# Side-chain replacements in an antibody Fv against a Sulfurovum beta-lactamase

The target was a beta-lactamase from an unclassified Sulfurovum, possibly a single domain of it: MATLQEAIDAFNNNELELSFKLFHELKSTNDADVLFYIGLHYKEGYGTAVDMDNALYYWKKANNKGSLDAKYRLLEITQTTSQCCKN

The starting Fv, with its heavy (H:) and light (L:) chains each numbered sequentially, was: VH: EVQLQQSGAELVKPGASVKLSCTASGFSSGGSSMHWVKQRPEQGLEWIGRIDLQFRITKYDPKFQGKATITADTSSNTAYLQLSSLTSEDTAVYYCARGFWLDYWGQGTTLTVSS VL: DIVLTQSQKFMSTSVGDRVSVTCKASQNVKKYLAWYQQKPGQSPKALIYSASNRHSGVPDRFTGSGSGTDFTLTISNVQSEDLAEYFCQQAYGAPSTFGGGTKLEIK

Predicted starting complex, target first:
């Protein structure tokens, strides 16, 4: 089975179809980082078609599991940069 | 305060390359994107592409593939737009803009390509 | 590409009037639609995000509405400083695209 590091390595190596597959294999772990990366793949179209509904769905789940990355991405989309990313 | 400060106007010859810059201040580091937008009077606004500042991964409009290269230097909070093989069609004002909703815009950089 | 059509390139109005700028998308963009104001000689300024939400500092007289394919920016009680070009932009698909713009003239 894929490890989280293997999925991240595929992502960092721009092997985006593999990355998407590996993160989805890890989905059942409910790991906050796994859920964040799945949302990122859907939002950006990495290894899949762009799908904003799934992006928000997975980022909401990631945020509920403590992902700060997901929290800030959701704030940027739902409220603007001034809410998420201003000093 | 939040500010995007762009580099100064450029006058260049066809066939050359140019690298435009956009420096951000008043932003926390984090999951935001920097976008580049081209404006010509008759053509309106054209989205060129963006760079995810967290991962430095780029996305381009296919029309600008091979023409534009977007990079970033997080240590200086600066994003760059490099345009290659310049033609008169590249004469435009280029804006940087930040955020998913393009919340903040730089002042624009005028590029003139003239033989 | 998702095409955004602003059917009126020019509009003329008077101070105190109500004017509506329209934007039609070639595909369903849900609520991923924004509006920008560009005054002469200035960079664009964000007005509306997510179809109907005003950015901070934008006067209440600017109202966004619509979803899916048909969107409207309404300016109530038009002021002389509203002389600008107005653009819609979709953030649903890749690449992101802009409408052709509507230039508002104040008589």
């Amino acid at each position: 089975m894929a490890t989280l590091q293997e999925a991240i390595d595929a992502f960092n190596n721009n092997e985006l179809e593999l990355s998407f597959k590996l993160f989805h294999e890890l989905k059942s772990t409910n790991d906050a980082d796994v859920l964040f990366y799945i949302g990122l793949h859907y939002k950006e179209g990495y290894g899949t078609a762009v799908d904003m509904d799934n992006a928000l769905y997975y980022w909401k789940k990631a945020n509920n599991k403590g992902s700060l990355d997901a929290k800030y991405r959701l704030l940027e989309i739902t409220q603007t940069t001034s809410q998420c990313c201003k000093n | 305060e939040v500010q995007l400060q762009q580099s100064g106007a450029e006058l260049v010859k066809p066939g050359a390359s140019v690298k435009l810059s956009c420096t951000a201040s008043g932003f926390s580091s984090g999951g935001s994107s920097m976008h580049w937008v081209k404006q010509r009077p008759e053509q309106g606004l054209e989205w060129i592409g963006r760079i995810d500042l967290q991962f430095r991964i780029t996305k381009y409009d296919p029309k600008f593939q091979g023409k534009a290269t977007i990079t970033a230097d997080t240590s200086s909070n600066t994003a760059y737009l490099q345009l290659s093989s310049l033609t008169s069609e590249d004469t435009a004002v280029y804006y940087c803009a930040r955020g998913f909703w393009l919340d903040y815009w730089g002042q624009g950089t005028t590029l003139t390509v003239s033989s | 590409d998702i095409v955004l059509t602003q059917s009126q390139k020019f509009m003329s109005t008077s101070v105190g009037d109500r004017v509506s700028v329209t934007c039609k998308a070639s595909q369903n963009v849900k609520k991923y639609l924004a509006w920008y104001q560009q005054k002469p000689g200035q960079s664009p300024k964000a007005l509306i995000y997510s179809a109907s939400n005003r950015h901070s500092g934008v006067p209440d007289r600017f109202t966004g509405s619509g979803s899916g394919t048909d969107f409207t920016l309404t300016i109530s009680n038009v002021q002389s400083e509203d002389l600008a070009e107005y653009f819609c932009q979709q953030a649903y698909g890749a690449p992101s695209t802009f409408g052709g713009g509507t230039k508002l003239e104040i008589k």

Every structure and every effect on binding described here was predicted by computation, and none was measured.

## CDR-H3 and the light-chain loops

The first variant combined H:G99K, H:F100Q and H:D103Q in CDR-H3 and was a far poorer predicted binder than the starting design. H:Phe100 had lain against target Lys43, Met52, Glu76 and Ile77, with a hydrogen bond from its backbone to Glu76. H:Asp103 had contacted target Thr80 and hydrogen-bonded to Thr81, while H:Gly99 only grazed the surface. The variant could not be placed reliably on the target. Loss of the aromatic ring was a plausible cause, but the three effects could not be separated.

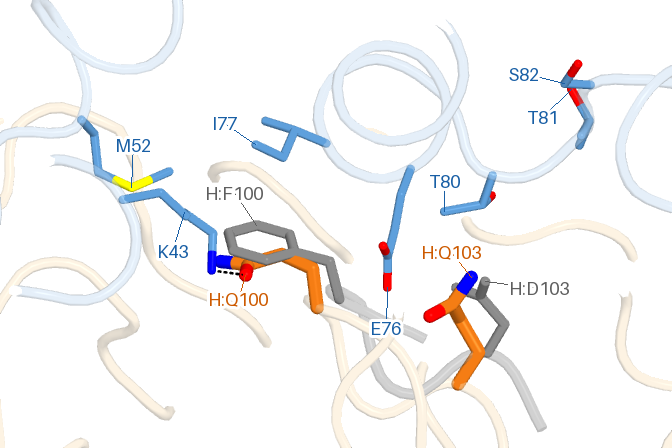
H:F100Q and H:D103Q are shown near target Lys43, Met52, Glu76, Ile77, Thr80 and Thr81, with old side chains gray, new ones orange and target residues blue. The close-ups each come from a single predicted structure, whose polar contacts are dashed; the description keeps to bonds found in a majority of the models.

With L:Y92I in CDR-L3, computed binding went up. The tyrosine had only brushed target Val50, whereas the isoleucine packed against Met52, suggesting that a branched aliphatic group fitted better beside this nonpolar side chain. Elsewhere, H:Trp101 and H:Asp103 gained contacts with target Gln79, while hydrogen bonds from H:Asp103 to Thr81 and from the H:Ser28 side chain to Cys85 were lost. This variant became the best design so far.

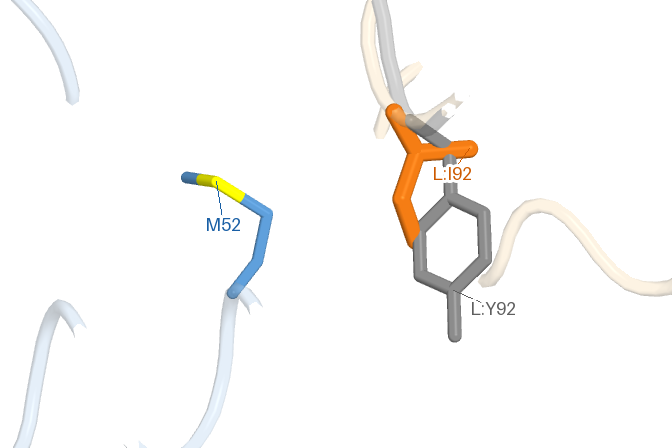
L:Y92I is shown beside target Met52.

The combination of H:S28A, H:F55H and H:F100S was expected to be a much weaker binder. H:Ser28 had scarcely reached target Lys86, but H:Phe55 in CDR-H2 had occupied a hydrophobic patch formed by Phe11, Phe36, Tyr37 and Leu40. Both it and H:Phe100 became smaller and more polar, and no dependable complex emerged. The loss of nonpolar packing probably mattered, although neither site was tested alone.

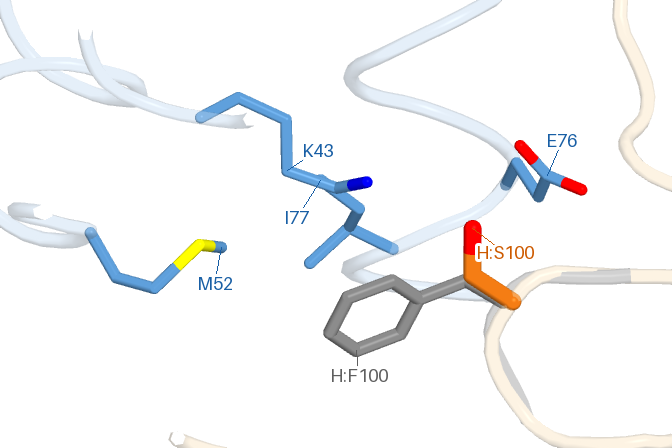
H:F100S is laid onto the earlier design's pose, among target Lys43, Met52, Glu76 and Ile77.

Computed binding went down sharply with the single replacement L:Y32P in CDR-L1. L:Tyr32 had rested against target Met52, and the proline variant had no well-defined position on the target. Proline removed the broad ring and also restricts the backbone, so lost packing, a distorted loop or both could have been responsible.

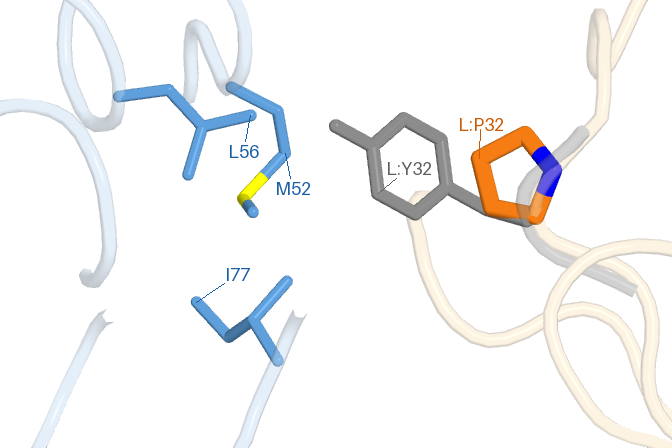
L:Y32P is superimposed on the earlier design's pose, near target Met52, Leu56 and Ile77.

Together, H:S32P, H:I57K and H:F100N made the Fv far less likely to bind, by the model. The binder shifted on the target. H:Asn100 left the site that phenylalanine had filled and hydrogen-bonded to target Asn14 and the Phe11 backbone. H:Lys57 formed a salt bridge with target Asp9 in place of the isoleucine's packing on Phe11 and Tyr46, and H:Pro32 grazed Phe11 and Leu40 where serine had grazed Glu76. The new polar contacts apparently did not compensate for the original arrangement, and L:Y92I remained the only replacement carried forward.

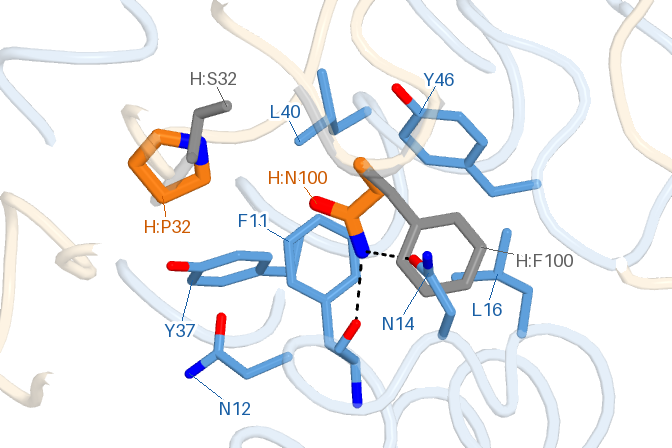
H:F100N and H:S32P are shown near target Phe11, Asn14, Leu40 and Tyr46, with the old binder laid onto the new pose.

## CDR-H1 and CDR-H2

The replacement H:S29G in CDR-H1 left computed binding about the same. The serine had made only a glancing contact with target Tyr72, and the glycine made no persistent one. The contacts of H:Trp101 and H:Asp103 with target Gln79 also disappeared, at no evident cost. The variant was set aside.

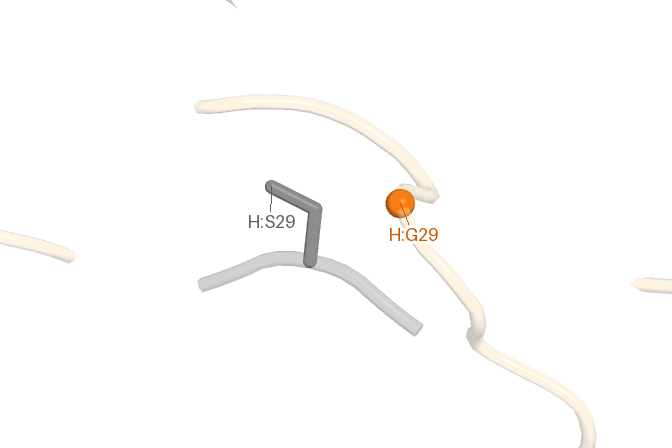
H:S29G is shown with the old binder laid onto the new pose and no target residue near enough to draw.

In CDR-H2, H:I57R was computed to be highly favorable. Arginine preserved the isoleucine's packing against target Phe11 and Tyr46 and added hydrogen bonds to Asn14, Tyr46 and the backbone of Phe11. Nearby, H:Lys59 gained packing against target Glu44. The site seemed to suit both parts of arginine: its long aliphatic stem could cover the aromatic residues while its guanidinium group reached the polar atoms around them. The Fv carrying L:Y92I and H:I57R became the best design so far.

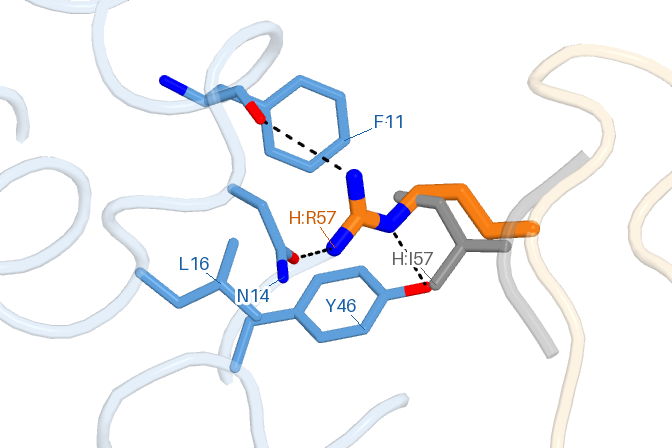
H:I57R is shown with target Phe11, Asn14, Leu16 and Tyr46.

Introducing H:S33Y made no appreciable difference to predicted binding. Serine had hardly touched target Glu76, whereas tyrosine reached far enough to hydrogen-bond with Lys43, Glu44 and Arg73. The added contacts did not explain the neutral result, although the cost of stripping water from charged groups may have offset them. This variant was not adopted.

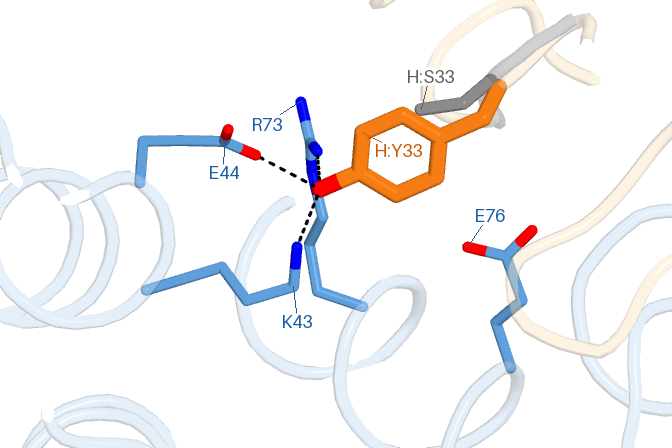
H:S33Y is shown among target Lys43, Glu44, Arg73 and Glu76.

The H:R57N variant was a poorer predicted binder than the best design so far. Asparagine still lay against target Tyr46 but lost the packing on Phe11 and the arginine's hydrogen bonds, and H:Lys59 no longer packed against Glu44. Since asparagine can also donate hydrogen bonds, the comparison suggested that polarity was useful here only with sufficient reach. Arginine was retained.

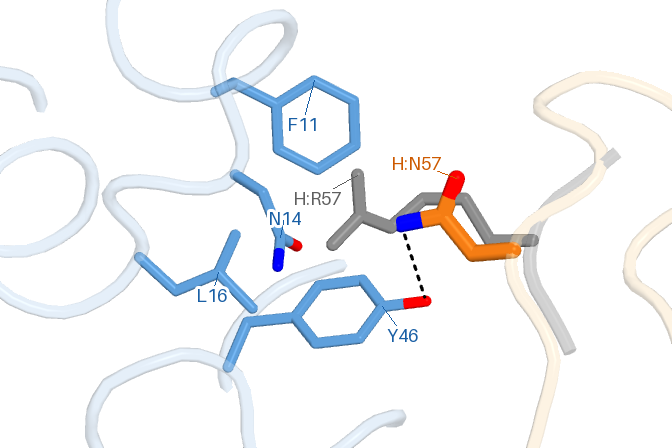
H:R57N is shown with target Phe11, Asn14, Leu16 and Tyr46.

Computed binding was essentially unchanged by H:G30T. Glycine had had no stable partner, and threonine merely skimmed target Tyr72 and Cys85, while H:Trp101 lost its packing on Ile77. The position appeared too peripheral for a small side chain to matter, and the glycine stayed.

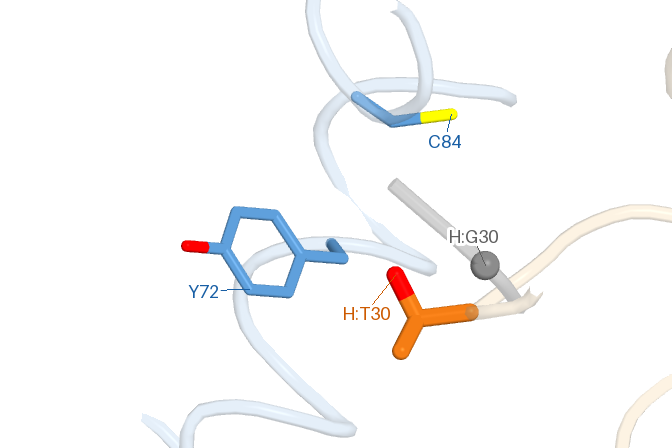
H:G30T is shown near target Tyr72 and Cys84.

At the neighboring position, H:G31Y was likewise computed to be neutral. Where glycine had lightly touched target Arg73 and Glu76, tyrosine packed against Asp69 and Tyr72 and hydrogen-bonded to Asp69. H:Gly26 gained a main-chain hydrogen bond with target Asn87, but H:Trp101 again lost its packing on Ile77. Gains and losses may have cancelled, and the replacement was not kept.

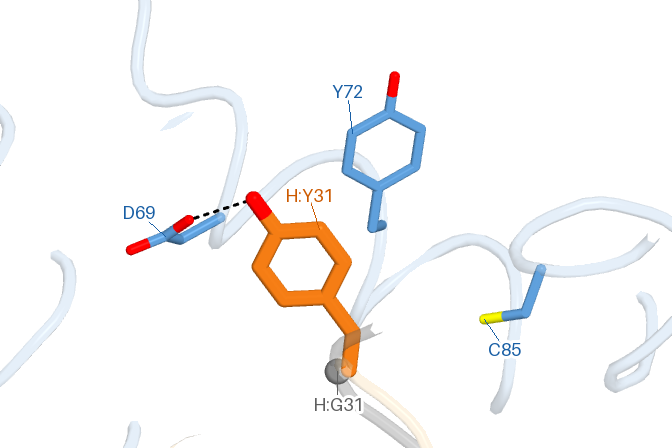
H:G31Y is shown with target Asp69, Tyr72 and Cys85.

## The surfaces around target Phe11 and Met52

A variant carrying H:F55W, H:D103Q and L:I92V was expected to be a much weaker binder. H:Trp55 contacted the same hydrophobic residues as phenylalanine, but adjacent H:Gln54 lost its hydrogen bond to target Asp69 and H:Lys59 its packing on Glu44, perhaps because the larger ring displaced the loop. The shorter L:Val92 only grazed target Val50 and Met52, giving up the isoleucine's closer fit. H:Gln103 exchanged marginal contacts with target Thr80, Thr81 and Ser82 for equally marginal ones with Glu76 and Gln79. Any of these changes could have contributed.

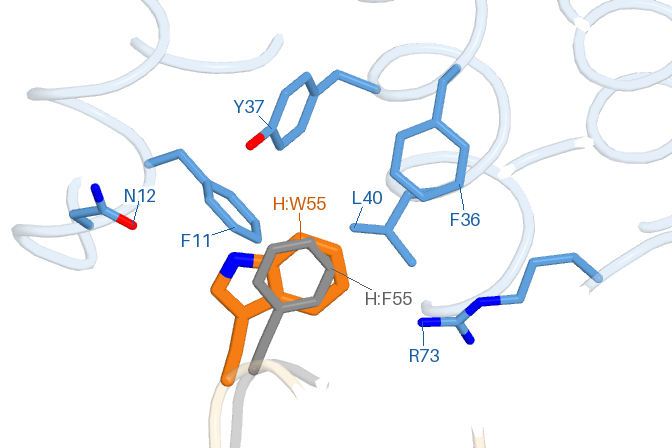
H:F55W is shown among target Phe11, Phe36, Tyr37, Leu40 and Arg73.

The set H:S28G, H:D52G and L:Y32T was computed to be strongly unfavorable. In the best design so far, H:Ser28 shared a backbone hydrogen bond with target Cys85 and lay against Asn87, H:Asp52 formed a salt bridge with Arg73 despite the nearby like charge of Glu44, and L:Tyr32 covered Met52. The variant gave no trustworthy bound structure. It had lost a charge pair and an aromatic contact while gaining two flexible glycines, so no single cause could be assigned.

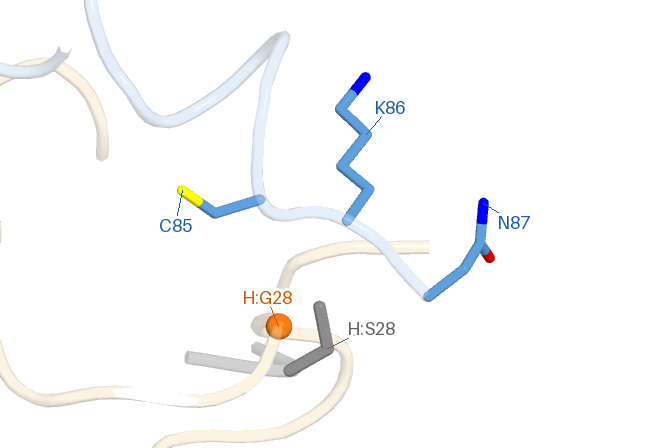
H:S28G is laid onto the earlier design's pose, beside target Cys85, Lys86 and Asn87.

With L:Y32W, the Fv was about as likely to bind as before, by the model. Tryptophan maintained the contact with target Met52 and extended it to Leu56 and Ile77. Set against the proline and threonine variants, this was consistent with a preference for an aromatic ring, with tyrosine already large enough. The tyrosine was kept.

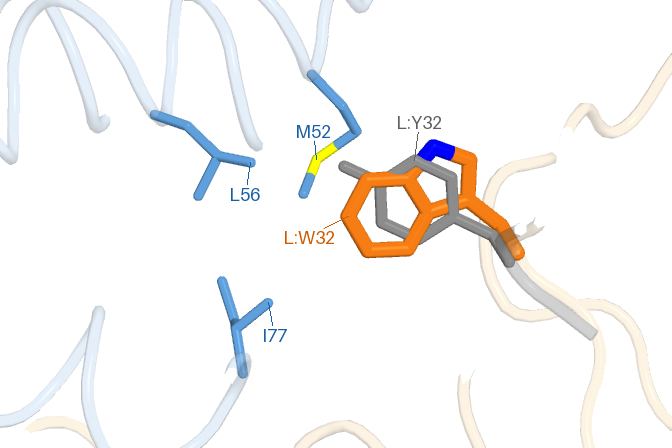
L:Y32W is shown with target Met52, Leu56 and Ile77.

## CDR-H1 and the target's C-terminal region

Computed binding went up when H:S29G, H:S33Y and L:S96D were made together. H:Tyr33 again replaced a faint contact with target Glu76 by hydrogen bonds to Lys43, Glu44 and Arg73, and this time H:Ser32 gained packing on Arg73 and a backbone hydrogen bond to Glu76. H:Gly29 brushed target Lys86, where serine had had no lasting contact, and neither L:Ser96 nor L:Asp96 engaged the target steadily.

Both heavy-chain replacements had been neutral on their own, and L:S96D was never tested alone. The gain could therefore have reflected an indirect effect of the aspartate or cooperation among the three. All were carried into the new best design so far.

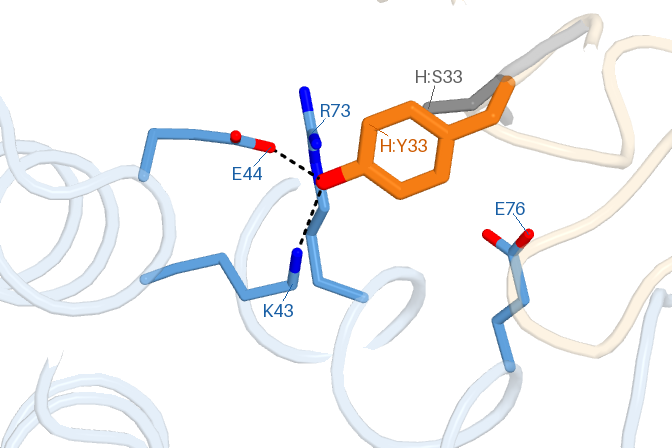
H:S33Y is shown in this variant with target Lys43, Glu44, Arg73 and Glu76.

Adding H:S28T, H:G30T and H:D103E gave a comparable predicted binder. Neither threonine held a steady contact, whereas the original residues had grazed the target's C-terminal tail. The longer H:Glu103 gave up the aspartate's contacts with target Thr80 and Thr81, packing against and hydrogen-bonding to Gln79 instead, close to the like charge of Glu76. H:Tyr104 also lost its packing on target Thr81, as did L:Tyr49 and L:His55 on Thr80. That so much changed to so little effect suggested that this segment could be held in more than one way. The variant was not carried forward.

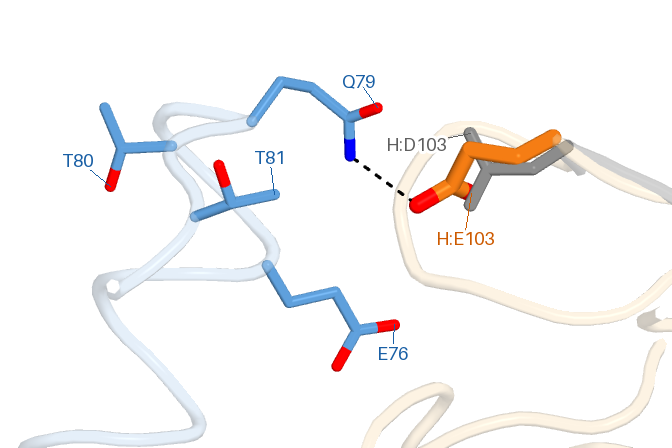
H:D103E is shown with target Glu76, Gln79, Thr80 and Thr81.

On its own, H:S28T also left computed binding about level. Serine had lightly touched target Gln83, Cys84 and Lys86, and threonine made similarly slight contacts with Cys84 and Cys85. The extra methyl group apparently found little to pack against, and the serine remained.

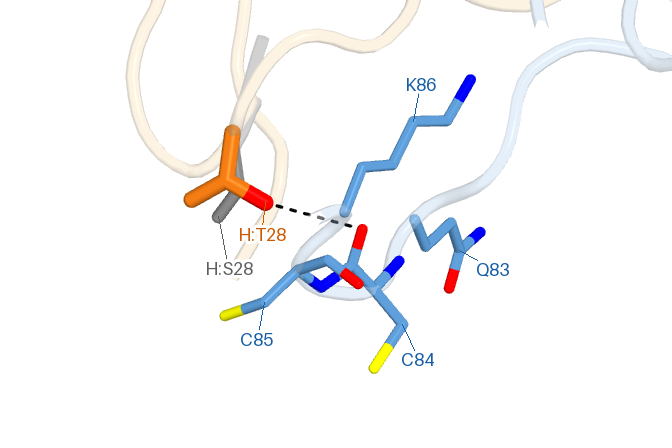
H:S28T is shown near target Gln83, Cys84, Cys85 and Lys86.

## The interface as a whole

The best design overall carried H:S29G, H:S33Y, H:I57R, L:Y92I and L:S96D and was expected to be a much stronger binder than the starting Fv. Its sequence was: VH: EVQLQQSGAELVKPGASVKLSCTASGFSGGGSYMHWVKQRPEQGLEWIGRIDLQFRRTKYDPKFQGKATITADTSSNTAYLQLSSLTSEDTAVYYCARGFWLDYWGQGTTLTVSS VL: DIVLTQSQKFMSTSVGDRVSVTCKASQNVKKYLAWYQQKPGQSPKALIYSASNRHSGVPDRFTGSGSGTDFTLTISNVQSEDLAEYFCQQAIGAPDTFGGGTKLEIK

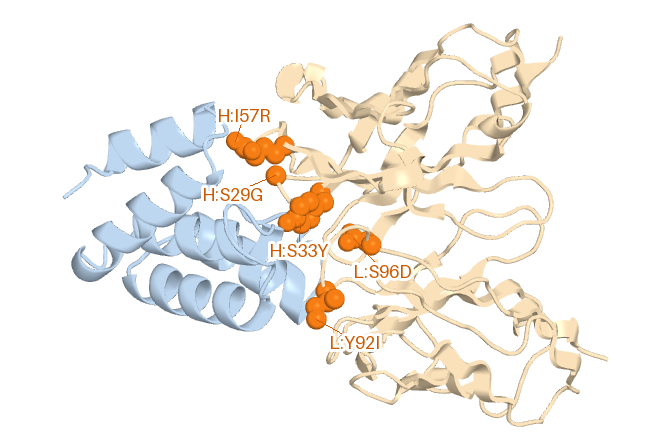
The final complex is shown with the target pale blue, the binder pale orange and the side chains that differ from the start as orange spheres.

The predictions favored a binder that covered two nonpolar surfaces of the target. Around target Phe11, they favored phenylalanine at H:55 and arginine at H:57, whose combination of packing and hydrogen bonding accompanied the largest gain from a single replacement. Around target Met52 and Ile77, they favored isoleucine at L:92, an aromatic residue at L:32 and probably phenylalanine at H:100. The evidence for both phenylalanines came only from combined replacements.

Polar side chains met the target's charged residues in the final, confidently modelled complex. H:Arg50 paired with target Glu44, H:Asp52 with Arg73 and L:Lys30 with Asp53, while H:Gln54 and H:Tyr33 supplied hydrogen bonds, the tyrosine being favored only in the company of H:Gly29 and L:Asp96. H:Trp101, H:Asp103 and H:Tyr104 held the target segment from Ile77 to Gln83, and either acidic residue was tolerated at H:103.

The predictions disfavored proline at L:32, shortening H:Arg57 to asparagine, and every combination that made H:Phe100 polar, altered H:Phe55, put glutamine at H:103 or removed H:Asp52. They gave no reward for larger side chains at H:28, H:30 or H:31. Overall, they favored preserving the aromatic contacts and fitting side chains of suitable shape and reach beside them.